Mutating a minibinder against a bacterial nucleotidyltransferase domain

The target is a bacterial nucleotidyltransferase domain-containing protein, and the chain used here may be just one domain of it. The site spans helices, strands and the loops between them, and mixes charged and nonpolar side chains.

Target sequence: MKTHLRRLLPHAQVWLFGSRARGDASRRSDFDLAVEPGPHSGKEIEAFEEAILSDAEIIYPVDVVDLGALPTAARAKIMQECLPWTD

Starting binder, a helical design of 93 residues: SRKAYRKAARKKLEKYRKEGEKLIKKGEAKKARKVYKKIEELPLKLQTEEAIEAYQNSRKTRAKALRLVKKGKLKEAKKEFEKVYYLQKRVLN

This is the structural model for those sequences.
């Protein structure tokens, strides 16, 4: 999954949230990613999501949220449980 | 106005539901994802606590449904996408 991130969204900040950020996750739990796009467009974020969906090695659900496209209240709710995900 | 937005949003919701059901039936995961993201975003402009909760619950349900489409479990996927529809319909009523 991080290979797609480096290729398609090299200048974005990406956070983990949801059950995996809380430590509640199993191996097959959802991956919830919050993306601060920086210079990247919504089309580039869409391309990242499509690459993940087409990847046969990714067997778990992945939800990608474009923080730049959210109303302030929804963004704030997601950021309350975020952890840095990129290295 | 909010009343006018809700009326317009309910019409779009029904249109997107029909489109999304066709795409799931064909196993078109990428196209279905785009349609159901549009559905989830319709109530968000209301910015109510109700709308934000429905959005967050719908994202999780959609992620589950798309995994089912990838596995070829299209009837199960349809049931999960139906939940996304009803979550948003409730908020827009």
């Amino acid at each position: 999954m991080k290979t797609h991130l480096r290729r398609l969204l090299p200048h974005a900040q990406v956070w983990l949230f949801g059950s995996r950020a809380r430590g509640d996750a199993s191996r097959r739990s959802d991956f919830d990613l919050a993306v601060e796009p920086g210079p990247h467009s919504g089309k580039e974020i869409e391309a990242f999501e499509e690459a993940i969906l087409s990847d046969a090695e990714i067997i778990y659900p992945v939800d990608v949220v474009d923080l730049g496209a959210l109303p302030t209240a929804a963004r704030a709710k997601i950021m309350q449980e975020c952890l840095p995900w990129t290295d | 106005s909010r009343k006018a937005y809700r009326k317009a949003a309910r019409k779009k919701l029904e249109k997107y539901r029909k489109e999304g059901e066709k795409l799931i039936k064909k196993g078109e995961a990428k196209k279905a994802r785009k349609v159901y993201k549009k559905i989830e975003e319709l109530p968000l402009k209301l910015q109510t606590e109700e709308a934000i909760e429905a959005y967050q619950n719908s994202r999780k349900t959609r992620a589950k449904a798309l995994r089912l489409v990838k596995k070829g479990k299209l009837k199960e996927a349809k049931k999960e996408f139906e939940k996304v529809y009803y979550l948003q319909k409730r908020v827009l009523n």

All the structures and binding effects below come from computation, and none has been measured at the bench. Each mutant is compared with the parent, meaning the best design so far. The starting binder has no reliably predicted placement on the target, so its neighboring target residues are only tentative.

Mutant 1. The binder takes K to R at position 30, Q to D at position 56 and E to D at position 82. It is expected to bind about as well as the parent, which stays. In this model binder R30, on helix 2, hydrogen bonds to target S54, and binder D56, on helix 3, forms a salt bridge with target K77. Binder D82, on helix 4, makes no lasting contact. The new pairings are chemically sensible, but the set brings no net gain.

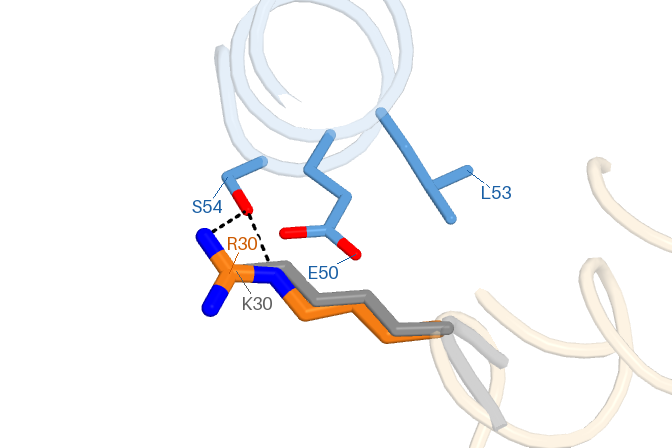
K to R at position 30 near target E50, L53 and S54, with the old side chain gray, the new one orange and target residues blue. These views use one predicted model apiece and draw its polar contacts as dashes; the description keeps to bonds found in a majority of the models.

Mutant 2. R to K at position 59, in helix 3, is expected to give a weaker binder and is dropped. Neither version docks convincingly, so no specific lost contact can be named. Both residues are positive, but arginine's broad guanidinium group can bridge carboxylates in ways that lysine cannot, which may matter near target D32 and D63.

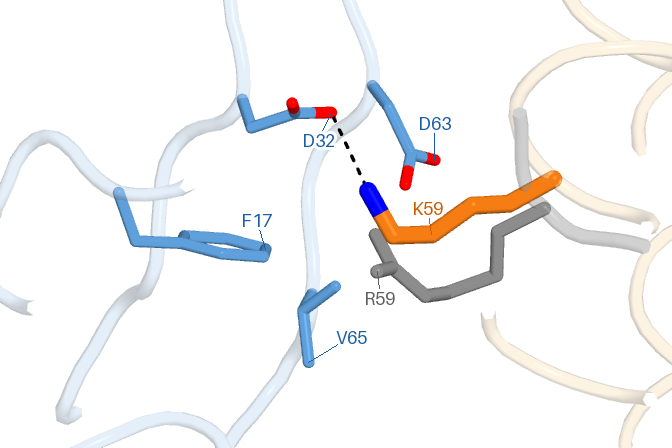
R to K at position 59, with target F17, D32, D63 and V65.

Mutant 3. With K to M at position 37, in helix 2, the prediction is a weaker binder, so the parent stands. The placement is uncertain before and after. Methionine keeps much of lysine's length but removes its charge, and one plausible reading is that nearby target E49 prefers a positive partner.

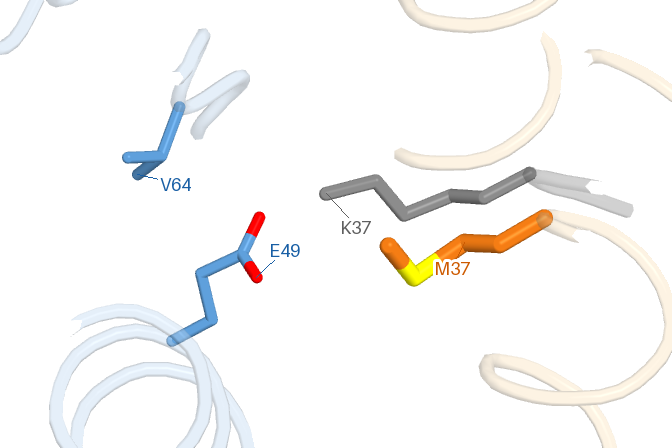
K to M at position 37, with target E49 and V64.

Mutant 4. This one combines Q to E at position 47, in a loop, with R to K at position 59 and R to K at position 67, both in helix 3. Weaker binding is expected, and all three are discarded. There are no trustworthy contacts to compare. The mutation at 59 is already unfavorable alone, so the other two need not be at fault.

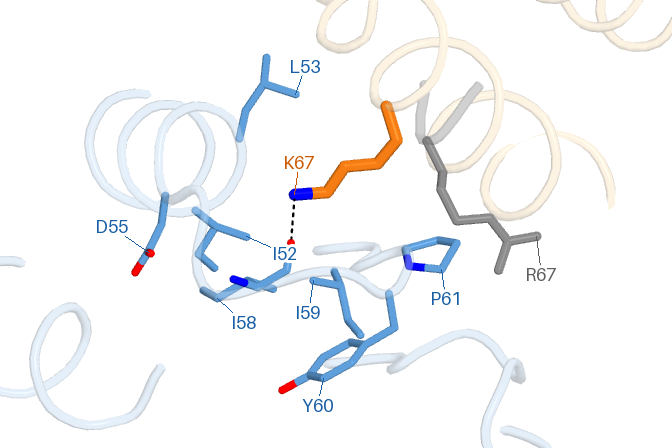
R to K at position 67, with target L53, D55, I58, Y60 and P61 among its neighbors.

Mutant 5. Changing I to K at position 52, in helix 3, is expected to make a weaker binder and is not kept. The docking remains unresolved, but the tentative neighbors are target A73, A74 and K77. A lysine could lose isoleucine's nonpolar fit against the alanines while bringing like charges together.

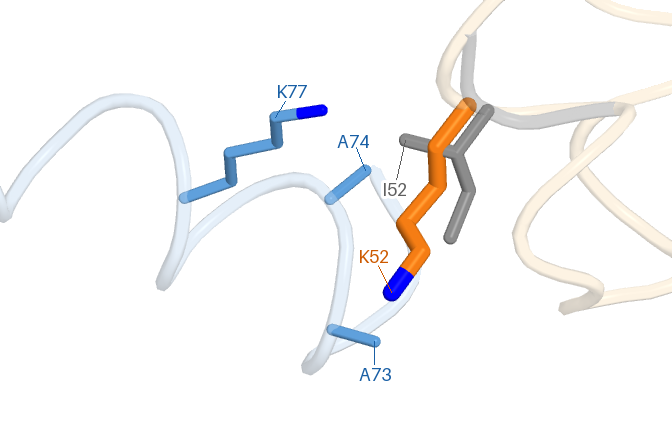
I to K at position 52, with target A73, A74 and K77.

Mutant 6. The mutations are R to V at position 33, in helix 2, and K to F at position 60 and K to M at position 70, in helix 3. Predicted binding is essentially unchanged, and the parent remains. Swapping these positive residues for nonpolar ones still yields no well-defined complex. A tie between two poorly placed designs says little about what each position needs.

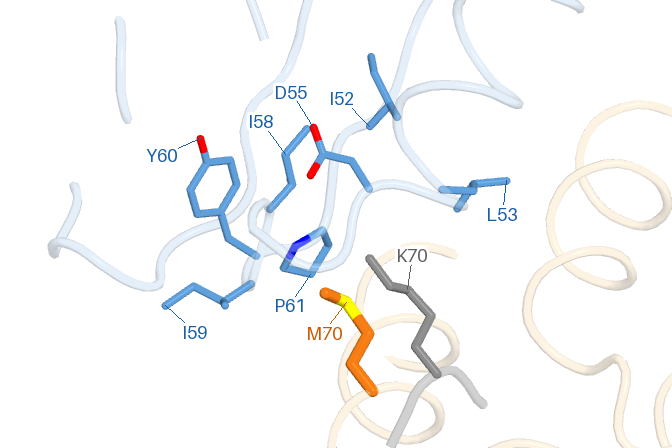
K to M at position 70, with target L53, D55, I58, Y60 and P61 among its neighbors.

Mutant 7. E to A at position 49, in the binder's helix 3, is expected to be neither stronger nor weaker, and is left behind. No dependable contact appears with either residue. Target K77 may be nearby, but nothing suggests that the glutamate gains much from it.

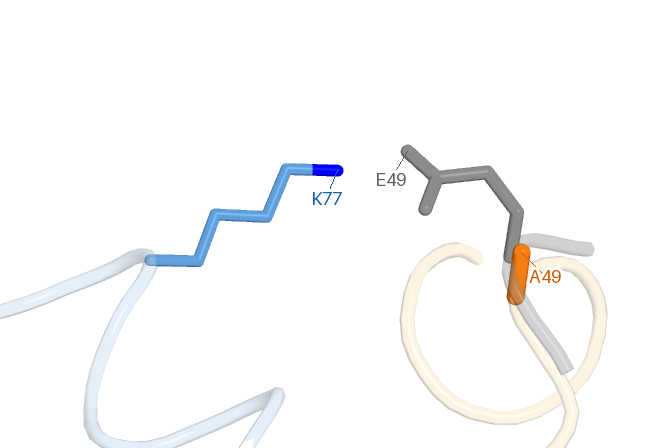
E to A at binder position 49, with target K77.

Mutant 8. K to D at position 37 gives what is expected to be a weaker binder, and the lysine stays. The complex is again poorly defined. Reversing the charge could cause repulsion from target E46 and E49. Since neutral methionine also does worse, losing the positive charge is the simpler explanation for both results.

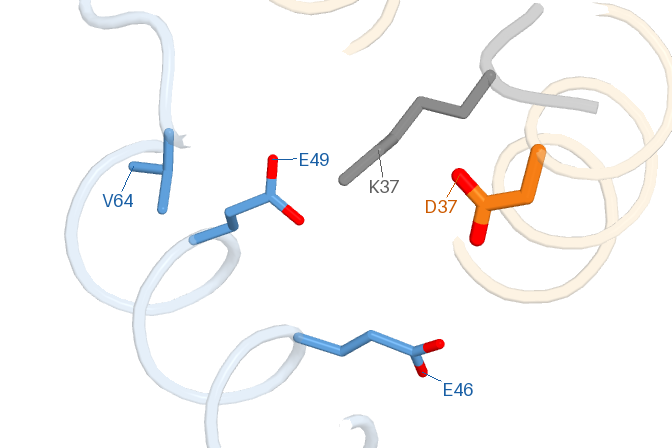
K to D at position 37, with target E46, E49 and V64.

Mutant 9. Here K to E at position 37 comes with L to V at position 66 and R to F at position 67, the latter two in helix 3. This mutant is expected to be a weaker binder and is set aside. With no settled placement, contacts cannot explain it. The result fits the earlier losses at 37, although the helix 3 mutations could contribute too.

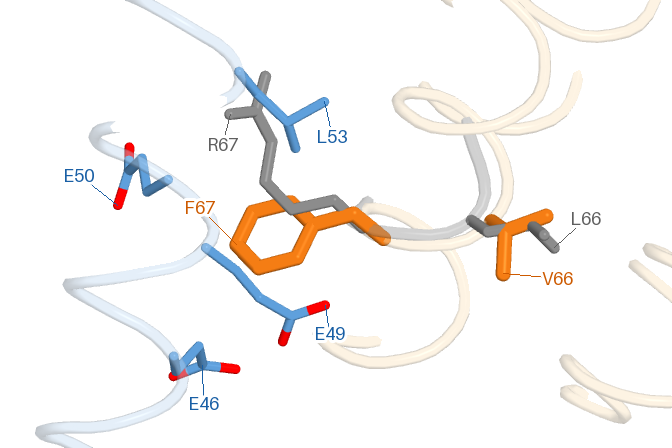
R to F at position 67 and L to V at position 66, with the old binder laid onto the new pose beside target E46, E49, E50 and L53.

Mutant 10. For Q to S at position 56, expected binding stays level, and the parent is retained. The glutamine has no reliable contacts to lose, and the serine keeps no consistent hold on the target. It may simply be too short to use the surface around target K77 and I78.

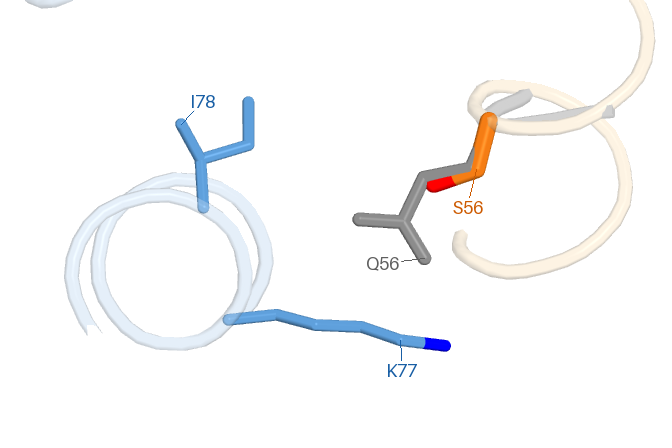
Q to S at position 56, with target K77 and I78.

Mutant 11. Q to I at position 47 makes no real difference to predicted binding and is not adopted. Isoleucine could in principle lie against the ring of target P71, but it gives up glutamine's hydrogen-bonding amide. Neither version is placed well enough to show such a trade.

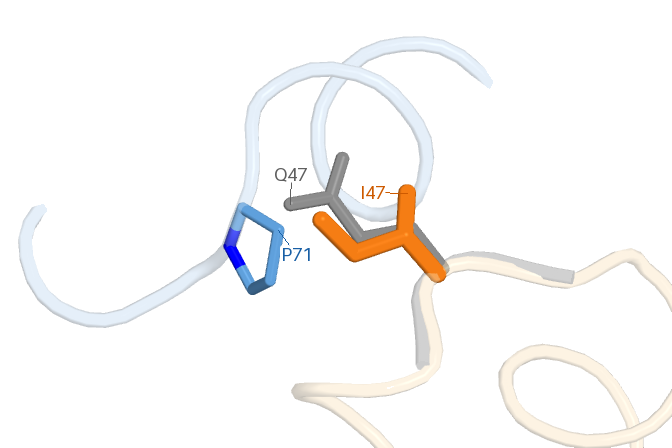
Q to I at position 47, with target P71.

Mutant 12. The binder gets R to M at position 33, K to N at position 34 and E to F at position 49. A weaker binder is expected, so none carries forward. Contacts are unreliable on both sides. Removing positive charge from helix 2 near target E49, E50 and D63 is a possible cause. However, mutant 6 also loses binder R33 without a net penalty, and no mutation here is tested alone.

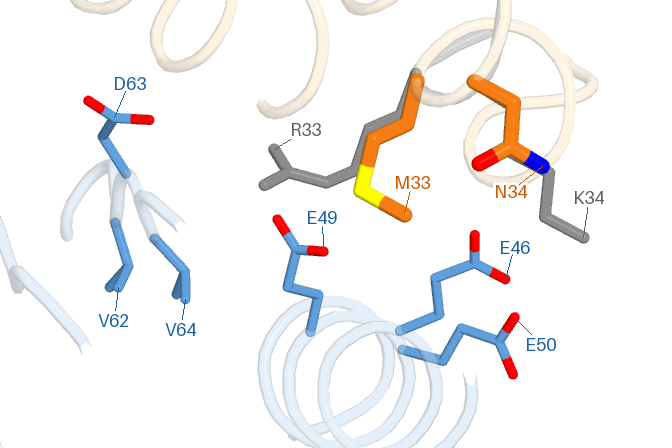
R to M at position 33 and K to N at position 34, with target E46, E49, E50 and D63 among their neighbors.

Mutant 13. After K to H at position 70, the design is expected to bind much like the parent, which is kept. Where the lysine has no dependable placement, the histidine just grazes target L53 and S54. Such light contact probably adds too little to matter.

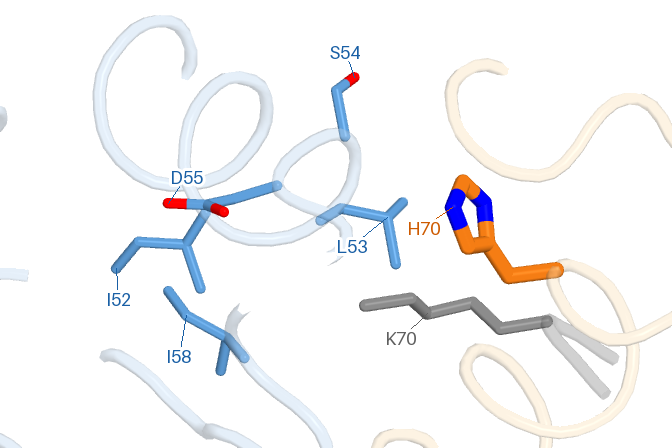
K to H at position 70, with target I52, L53, S54, D55 and I58.

Mutant 14. K to R at position 30, now on its own, is expected to leave binding about where it is, and is not carried forward. The complex is uncertain with either residue, so the hydrogen bond to target S54 in mutant 1 is not confirmed. The swap preserves charge and length fairly well, which may be why little changes.

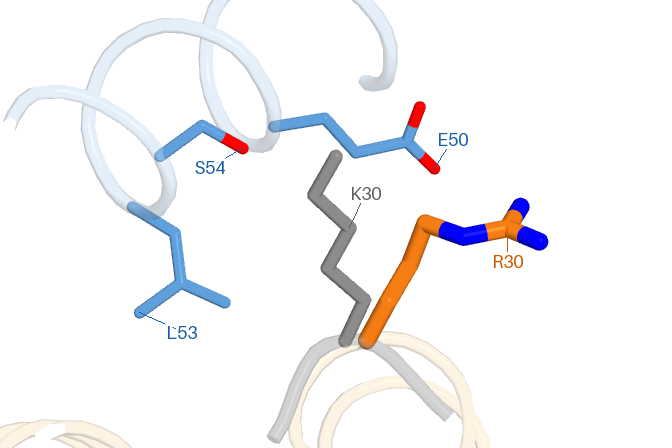
K to R at position 30, with target E50, L53 and S54.

Mutant 15. E to L at position 41, in helix 2, is expected to be a stronger binder and becomes the parent. The design now has a defined placement, with binder L41 lightly brushing target L70. That touch alone hardly explains the gain. More likely, removing a carboxylate helps helix 2 approach a surface that is nonpolar at this spot and acidic nearby.

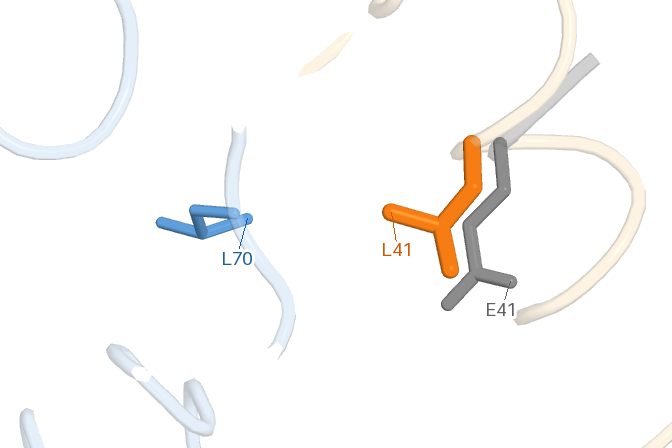
E to L at position 41, with target L70.

Mutant 16. On the L41 parent, helix 3 receives Q to M at position 56, A to L at position 63 and V to L at position 69. The combination is expected to be a stronger binder, and all three are kept. Binder Q56 only skims target I78, whereas M56 nestles against both F17 and I78, a good match for a flexible nonpolar chain. Binder A63 makes glancing contact with target P61, V62 and D63, while the larger L63 rests against D30 and D63. Position 69 has no persistent contact either way. Elsewhere, binder R33 gains packing against target L53, binder R59 loses its packing against D63, and binder K70 loses both its contact with L53 and its hydrogen bond to the D55 backbone. Fuller packing at 56 and 63 plausibly outweighs those losses, but no single mutation can be credited.

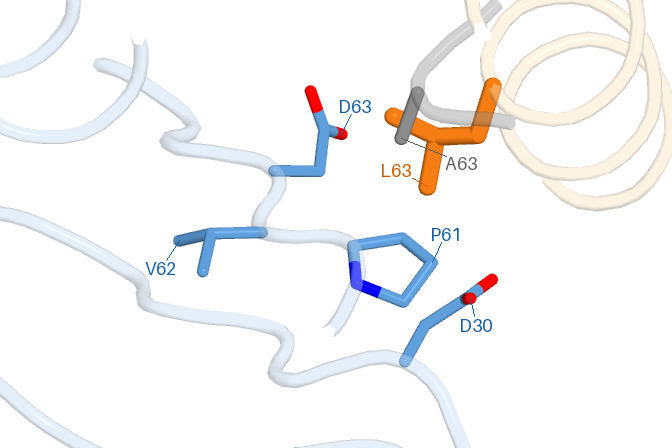
A to L at position 63, with target D30, P61, V62 and D63.

Mutant 17. L to V at position 44, in helix 2 of that new parent, is expected to make a stronger binder and is kept. The leucine lies against target P71 and A74, while the valine retains only P71. Meanwhile, binder Q47 gains a hydrogen bond to the backbone of target T72. The smaller side chain may let the binder's loop settle closer, so that less packing at 44 buys a better fit next door.

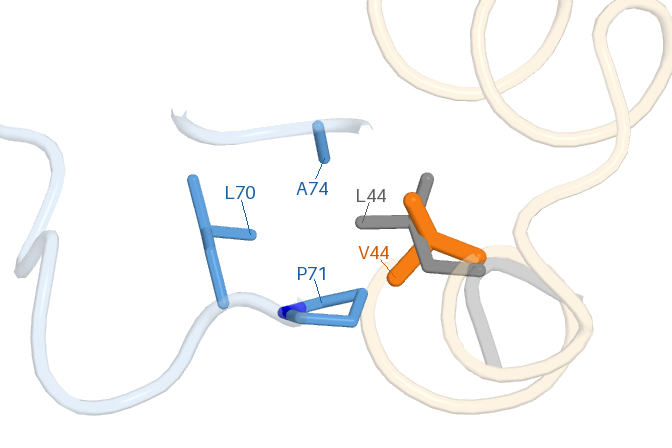
L to V at position 44, with target L70, P71 and A74.

Mutant 17 is the best design overall. It carries L41, V44, M56, L63 and L69, has a confidently modelled interface, and is expected to be a far stronger binder than the start.

Final sequence: SRKAYRKAARKKLEKYRKEGEKLIKKGEAKKARKVYKKIELLPVKLQTEEAIEAYMNSRKTRLKALRLLKKGKLKEAKKEFEKVYYLQKRVLN

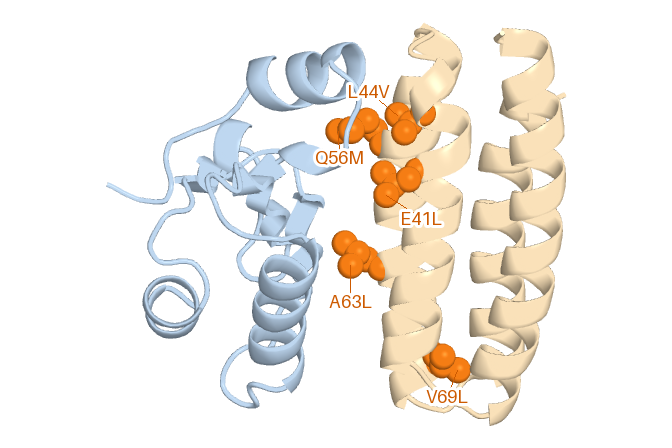
The final complex, with the target pale blue, the binder pale orange and side chains that differ from the start as orange spheres.

So what does this target want? The predictions favor positive side chains facing its acidic residues. On the binder's helix 2, R33 and K37 form salt bridges with target E49 and D63, and K34 pairs with E50. Binder K37 also hydrogen bonds to the target V64 backbone, and binder K30 to S54. On helix 3, R59 pairs with target D32 and D63 while lying against F17 and V65, K60 pairs with D30 and D32, and R62 with D63. Of these binder residues, K37 and R59 have the best support from single mutations.

The predictions also favor well-sized nonpolar residues beside that charged network. Binder L41 sits near target L70, V44 meets P71, I52 covers A73, A74 and K77, Y55 meets L70, M56 meets I78, and L63 fills space against D30 and D63. Binder Q47 anchors the loop through the backbone of target T72 and A73.

The choices they disfavor are losing the positive charge at binder position 37, replacing arginine with lysine at 59, putting lysine at 52 and keeping glutamate at 41. At 44, extra bulk is not rewarded, and the smaller valine is the predicted preference.